The target is acylphosphatase from Thermodesulfobacteriota.

Target sequence: MKTVHIIVEGRVQGVFFRDYTQREAERLNLKGWVRNRPEGSVELVASGTVHQLDSLVEWLQTGSPRSVVTALQVEEILPTEKLPRFEIRYKA

Starting binder sequence: SEKIERLEKDVLMKAPDKSYKEEKESGGKEFSQKELMKRIKKNAKKELKKAPKELRKNRKKHFRKAVKMLKEMNQ

Predicted complex (target, then binder):
């Protein structure tokens, strides 16, 4: 099990990005969270197997239908909190 | 329950899916944000009408929840 912290840059707010990310993360059986950042990026933490996380990162290259993803910054981190699912944080 | 909550979200997500498909089929023109949200709300109502039995029992309550969720999702 591995935990990653990801910053997604681009046109990624106002395009349902967090909700499409949650759907994909749940499909992959990943746990964690996703939120909007004040500067316009999307931030997430995901925990799962390397294969599950690689699949999420691949999906994030495209994101939601109207998103335009210009950069992903992926960093492995120590496990933080245990979450029973992949949740959305609608307020930063 | 968690099972019902997940079912609600799955049904609701069909609305933006369908609305984005309609946008692509409109000849390449992007809908305005206002028009897109109008279509998403319309499609959410349609999807809730077709929803599994567990969600149809209190449809008016679920639609009000869906509208609130769609507004939050659009941030």
């Amino acid at each position: 099990m591995k935990t990653v912290h990801i910053i997604v840059e681009g046109r990624v707010q106002g395009v349902f990005f967090r909700d499409y990310t949650q759907r994909e993360a749940e499909r992959l059986n990943l746990k964690g969270w996703v939120r909007n950042r004040p500067e316009g990026s999307v931030e997430l933490v995901a925990s799962g197997t390397v294969h599950q996380l690689d699949s999420l990162v691949e999906w994030l290259q495209t994101g939601s239908p109207r998103s335009v993803v210009t950069a992903l910054q992926v960093e492995e981190i120590l496990p933080t909190e245990k979450l029973p699912r992949f949740e959305i944080r609608y307020k930063a | 329950s968690e099972k019902i909550e997940r079912l609600e979200k799955d049904v609701l997500m069909k609305a933006p899916d369908k609305s984005y498909k309609e946008e692509k089929e409109s000849g390449g023109k992007e809908f305005s944000q206002k028009e897109l949200m109008k279509r998403i709300k319309k499609n959410a109502k349609k999807e809730l009408k077709k929803a599994p039995k567990e969600l149809r029992k209190n449809r008016k309550k679920h639609f009000r929840k869906a509208v609130k969720m769609l507004k939050e999702m659009n941030q």

All structures and effects on binding described here are computed rather than measured, and reflect how a structure prediction model judges the interface.

What happens with D17N? In the binder's first helix, D17 forms a salt bridge with target R23 and hydrogen-bonds to target Y20. The design ranks far worse than its parent, the starting binder, and has no reliably predicted position on the target. Asparagine has much the same shape as aspartate but no charge, so the pairing with R23 is probably important.

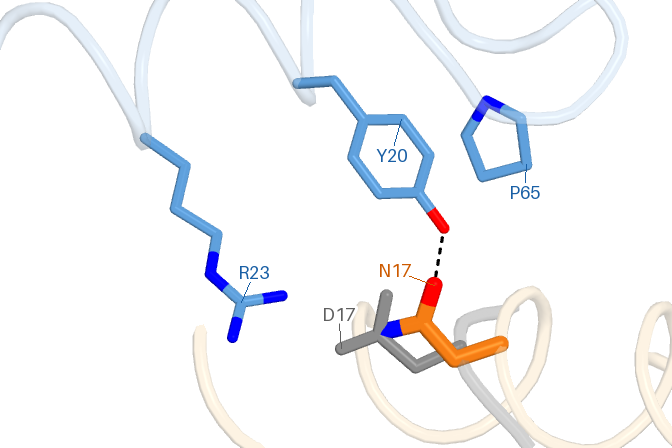
D17N with target Y20, R23 and P65; in the close-ups, the old side chain is gray, the new one orange and the target's residues blue. In every panel, a dashed line is a polar contact in that particular model; some don't hold up in repeat predictions, and the text doesn't count them.

How does the binder respond to F31M, at a loop residue that only grazes target R66? It ranks far worse, and the predicted complex becomes uncertain. So slight a contact does not explain this, though the ring may help shape the binder's own loop.

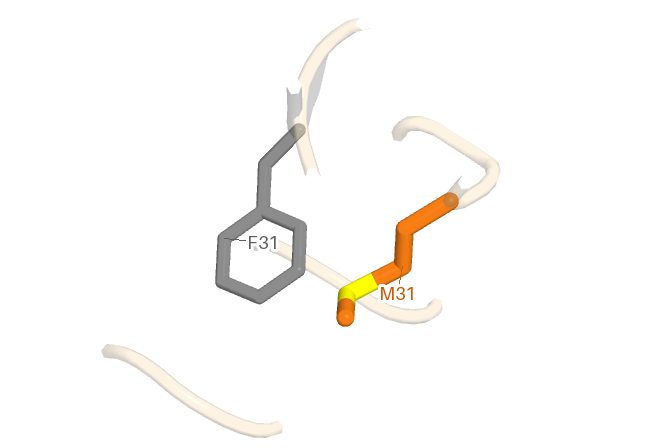
F31M, with the variant laid onto the parent's pose and no target residue near enough to draw.

What does E8M do, at a first-helix position with no lasting contact with the target? This design ranks better and becomes the parent. M8 makes no lasting contact either, but nearby binder R6 now rests against target R85. The benefit seems indirect, perhaps through the stability or placement of the helix.

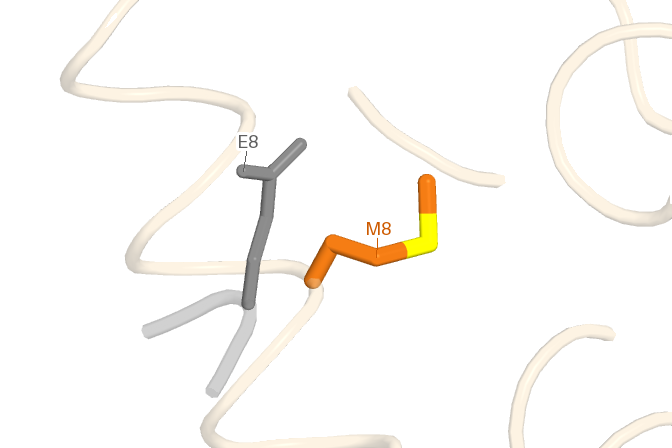
E8M, with no target residue near enough to draw.

How do Y20H and A66M fare together? Binder Y20, in the first helix, lies against target Y20, P65 and R66, while A66 in the third helix has no steady partner on the target. The pair ranks far worse, with no dependable binding arrangement. A smaller, more polar ring may suit that patch poorly, or methionine may crowd the binder's fold; this design cannot separate the two.

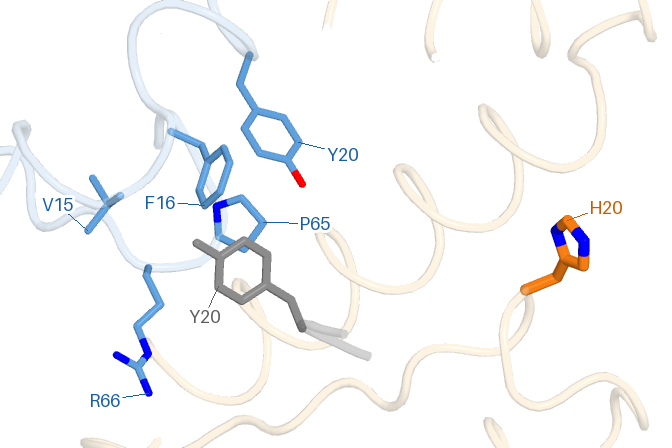
Y20H, laid onto the parent's pose, with target V15, F16, Y20, P65 and R66.

What follows from K9H? In the first helix, K9 lies against target D19, forms a salt bridge with it and hydrogen-bonds to target Q22 and Y90. The replacement ranks better and joins E8M in the parent. H9 touches D19 and hydrogen-bonds to it, while lysine's other bonds disappear, as does one from binder Q33 to the backbone of target G14. A compact hydrogen-bonding group may fit beside D19 better than a long, flexible, charged one.

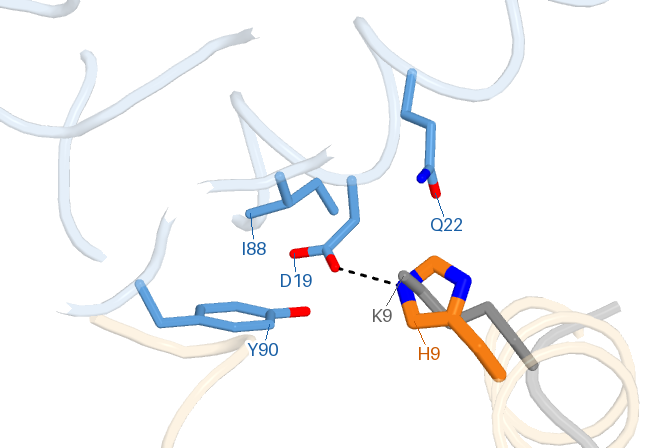
K9H with target D19, Q22, I88 and Y90.

What about Y20H alone, changing the binder ring that meets target Y20, P65 and R66? The design ranks far worse and cannot be placed on the target with confidence. Y20H is therefore damaging without A66M. The likely reason is that the target's rings and the hydrocarbon stem of R66 favor a less polar partner than histidine.

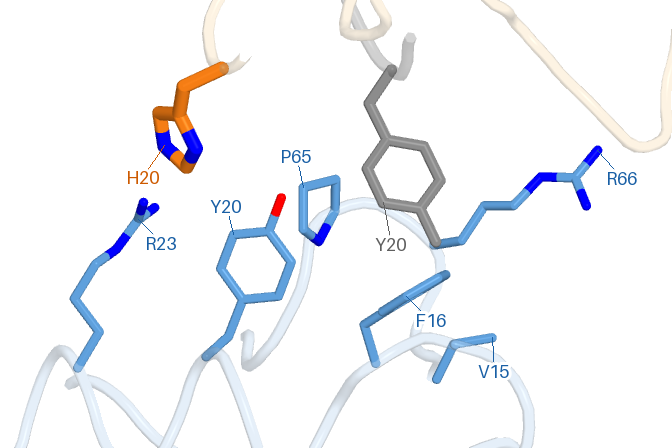
Y20H, laid onto the parent's pose, with target V15, F16, Y20, R23, P65 and R66.

Where do D17T and Q75L together leave the binder? D17 pairs with target R23 and both touches and hydrogen-bonds to target Y20. Q75, the binder's terminal residue, bonds through its backbone to target G14, R18 and N36. The result ranks far worse. L75 retains those backbone bonds and T17 hydrogen-bonds to target Y20 and R23, but the salt bridge is gone and binder P16 leaves target Y20. As with D17N, the missing charge is a plausible cause, although Q75L may contribute.

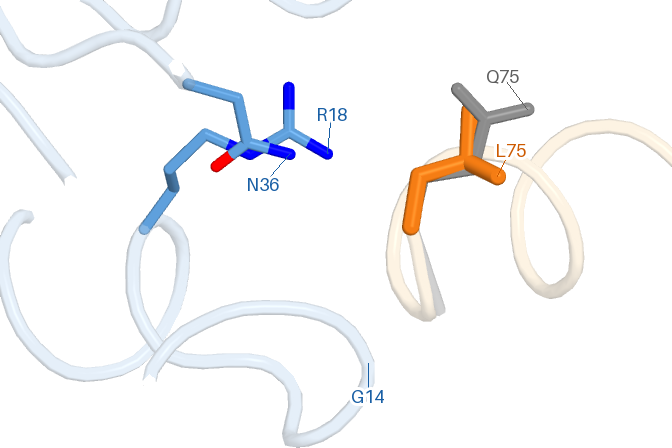
Q75L with target G14, R18 and N36.

What is the effect of H9K with E47V? Binder H9 touches and hydrogen-bonds to target D19, whereas E47 in the second helix has no consistent target contact. This combination ranks far worse, and its placement is unreliable. Restoring lysine presumably gives up the earlier gain, but the previous parent also had K9 and formed a defined complex. E47V is the only difference from that design, which suggests it does harm of its own, perhaps by weakening the helix.

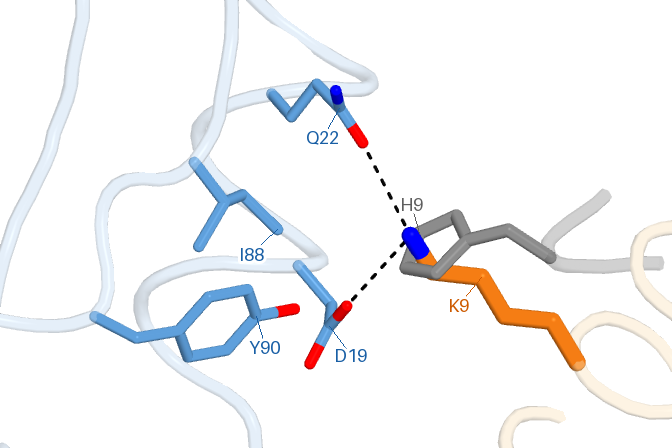
H9K with target D19, Q22, I88 and Y90.

How does M73V compare with the parent, whose M73 reaches from the third helix to target F16 and D19? It ranks far worse. V73 meets F16 but no longer D19. Binder H9 gains a hydrogen bond to target Q22 but stops resting on D19, and the bonds from binder Q33 to target R66 and from binder E72 to target R18 are lost. Short, branched valine probably cannot fill the space, unsettling its neighbors.

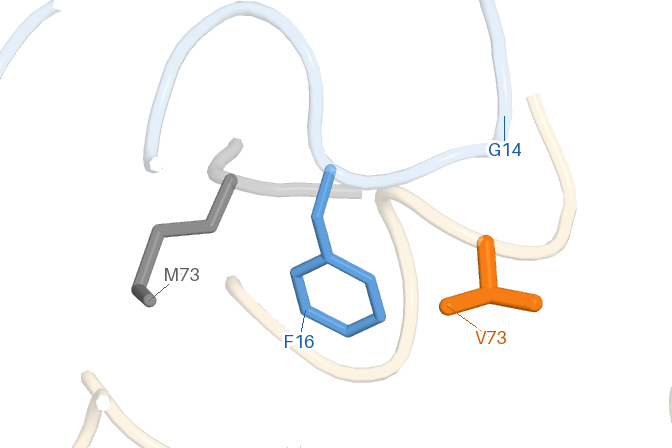
M73V, with the parent laid onto the new pose, beside target G14 and F16.

What comes of R6W? In the first helix, R6 lies against target R85, bringing two positive charges close together. The design ranks worse. W6 still touches R85, while binder D17 no longer nestles against target Y20. Removing an apparent repulsion is thus no guarantee of a gain. Arginines can stack on one another, and this edge of the interface may favor a polar side chain.

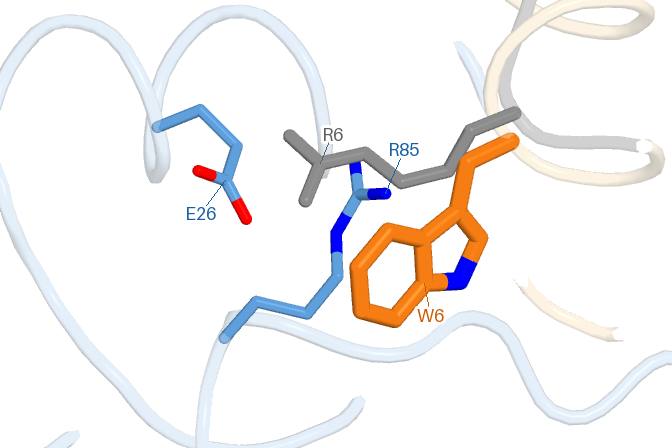
R6W with target E26 and R85.

How does M13K play out, where the first-helix methionine lies across target D19 and Y20? It ranks worse than the parent. K13 instead touches target R23 and bonds to it through the backbone. Binder N74 gains backbone bonds to target G14 and V15, but binder H9 sits less snugly on D19 and binder Q75 loses its bond to target R18. A charged tip seems a poor substitute for methionine's nonpolar cover over the target's tyrosine.

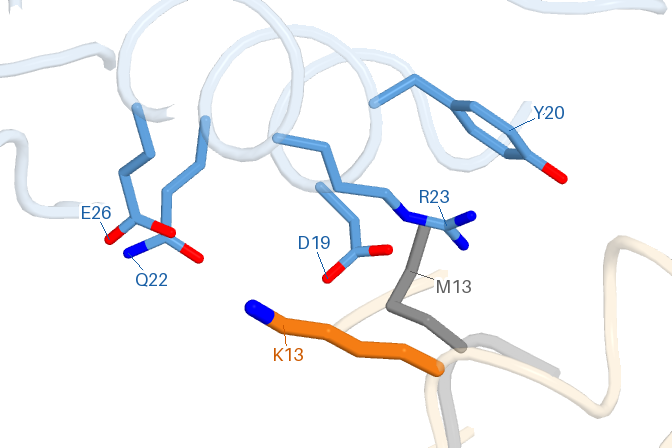
M13K with target D19, Y20, Q22, R23 and E26.

What if H9F replaces the histidine that touches and hydrogen-bonds to target D19? The design ranks far worse. F9 lies against target D19 and Q22 without a hydrogen bond, and binder P16 loses contact with target F16. A ring alone appears insufficient here: phenylalanine may screen the carboxylate from water while offering it no polar partner.

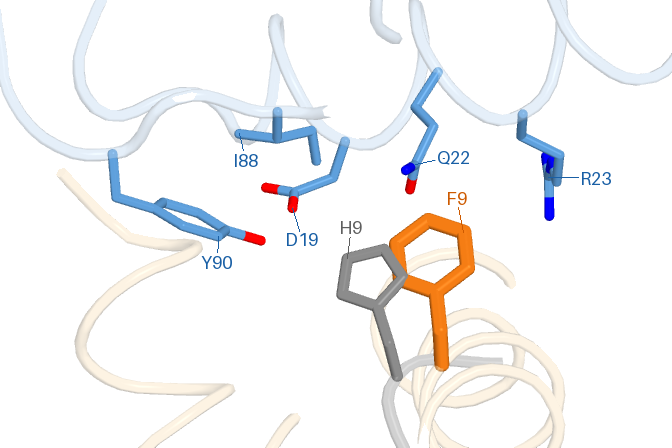
H9F with target D19, Q22, R23, I88 and Y90.

What do R6M and L36Q do in combination? Binder R6 sits against target R85, and L36 in the second helix rests on target R66. Together they rank worse. M6 keeps the R85 contact, but Q36 has no stable target contact, and binder F31 and Q33 lose their hydrogen bonds to R66, even as binder E23 and E30 settle against it. Disturbing the surroundings of R66 is a plausible cost, though R6W suggests that losing the arginine could matter too.

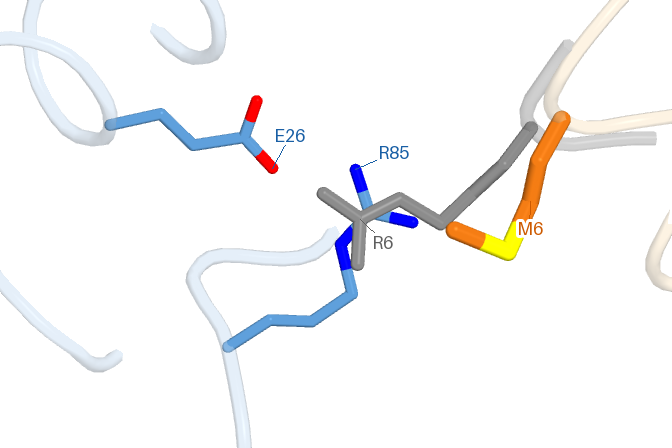
R6M with target E26 and R85.

How does H9A fare, putting a methyl group in place of the ring that bonds to target D19? It ranks worse. A9 makes no persistent target contact and binder E72 leaves target Y90, although binder E30 gains a salt bridge with target R11. The penalty is smaller than with phenylalanine, perhaps because an empty space lets water reach D19 while a nonpolar ring does not.

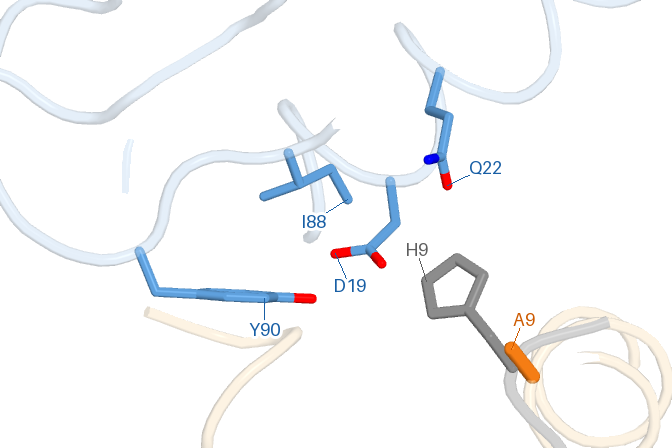
H9A with target D19, Q22, I88 and Y90.

What happens when Y20F removes the hydroxyl from the binder ring lying against target Y20, P65 and R66? The design ranks about the same, so the parent keeps its tyrosine. F20 preserves those contacts and also meets target F16, while binder E30 pairs with target R11. The hydroxyl appears dispensable, with the broad nonpolar ring doing the work.

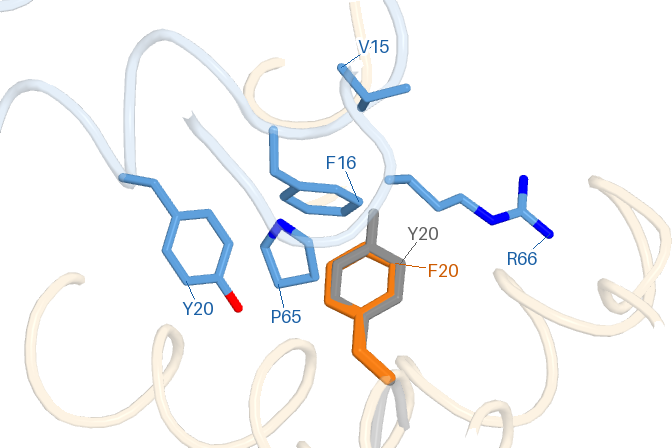
Y20F with target V15, F16, Y20, P65 and R66.

Where does a design with M13V and Q33N stand? Binder M13 covers target D19 and Y20, and Q33 in the second helix hydrogen-bonds to target R66. It ranks far worse. V13 touches only target R23, and although N33 keeps a bond to R66, binder L36 loses contact with that arginine. As with M13K, leaving target D19 and Y20 probably hurts, but the share due to each replacement is unknown.

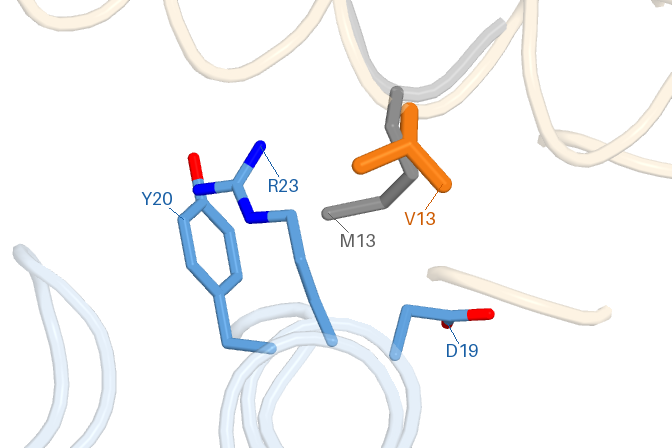
M13V with target D19, Y20 and R23.

What does M73L do to the binder, where methionine contacts target F16 and D19? The replacement ranks far worse. L73 keeps both partners and adds target Y90. Elsewhere, binder M13 reaches target R23, and binder Y20 and Q33 bond to the target's backbone, while binder R6 and H9 no longer rest on target R85 and D19, respectively. The contacts alone do not explain so large a drop. Taken with M73V, it suggests that this site needs a flexible, unbranched chain.

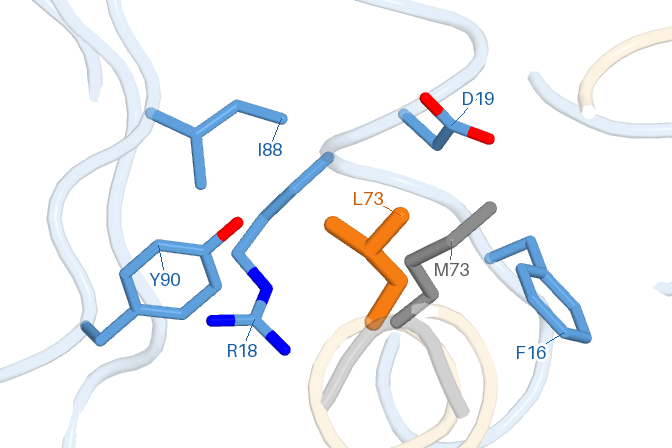
M73L with target F16, R18, D19, I88 and Y90.

And Y20V, at the binder position that spans target Y20, P65 and R66? This design ranks worse. V20 reaches only P65, and binder Q33 switches its hydrogen bond from R66 to the backbone of target G14. Valine falls between phenylalanine and histidine in outcome, suggesting that this patch tolerates a small nonpolar group more readily than a polar ring.

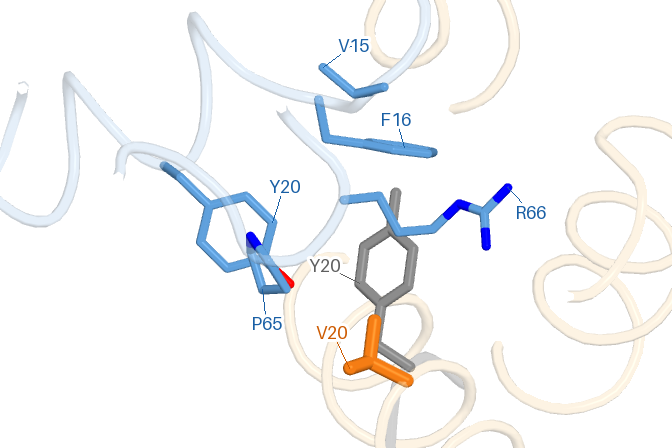
Y20V with target V15, F16, Y20, P65 and R66.

What results from P16I with E30K? Binder P16, in the first helix, touches target F16 and Y20, and E30 in the loop forms a salt bridge with target R66. The design ranks better, and both replacements are kept. I16 has the same partners as proline, while K30 gives up the salt bridge and sits near the like-charged target R11. Binder M13 gains contact with target R23, and binder L70 with target F16. Binder D17 loses its snug contact and backbone bond with target Y20 but keeps its side-chain bonds. Isoleucine may give a more regular helix and a better fit against the aromatic rings, but neither replacement is tested alone.

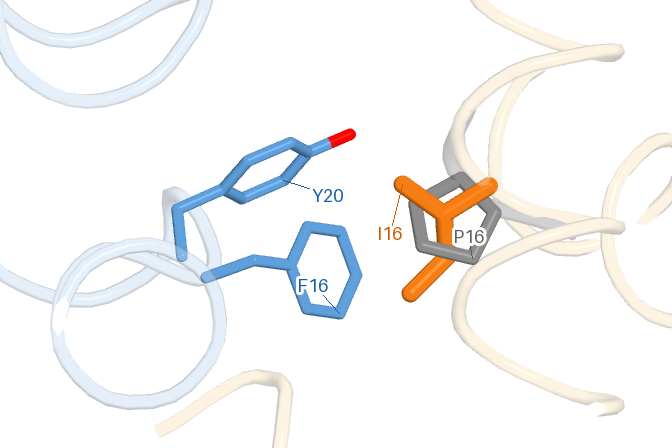
P16I with target F16 and Y20.

The best design overall carries E8M, K9H, P16I and E30K. It ranks far better than the starting binder, and its interface is predicted with confidence.

Final binder sequence: SEKIERLMHDVLMKAIDKSYKEEKESGGKKFSQKELMKRIKKNAKKELKKAPKELRKNRKKHFRKAVKMLKEMNQ

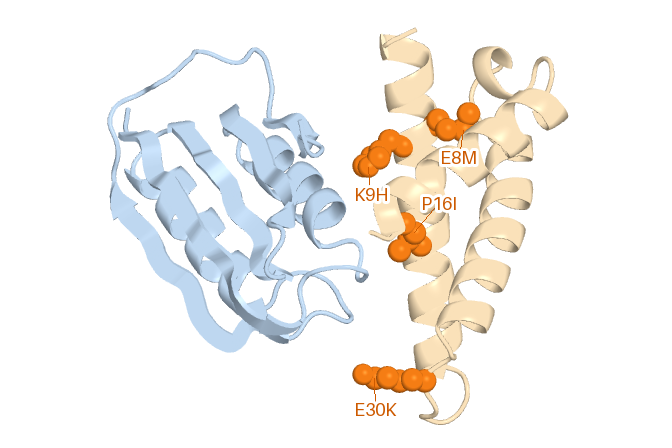
The whole final complex, with the target pale blue, the binder pale orange and the side chains that differ from the start as orange spheres.

The predictions favor a binder that covers target F16, Y20 and P65 with nonpolar side chains of particular shapes. Binder position 20 does best with tyrosine or phenylalanine, and positions 13 and 73 with methionine. Binder I16 is part of the best design and joins I40, L70 and N74 around target F16.

Around this patch, the predictions favor specific polar partners: a negative charge at binder position 17 for target R23, and histidine at position 9 for target D19. Target R66 is held by binder E23, F31, Q33 and L36, while its salt bridge to position 30 can be given up, at least alongside P16I. The binder's terminal residue meets target G14, R18 and N36 through its backbone, and its side-chain preference remains unsettled.

The changes to avoid, by these predictions, are neutralizing binder position 17, putting histidine or a small side chain at 20, branching at 73, lysine at 13, and nonpolar residues at 9. Binder R6 and F31 are also best retained, even though one lies beside a like charge and the other has little side-chain contact with the target. Throughout, predicted binding seems to depend more on the shape and chemistry of each contact than on adding new ones.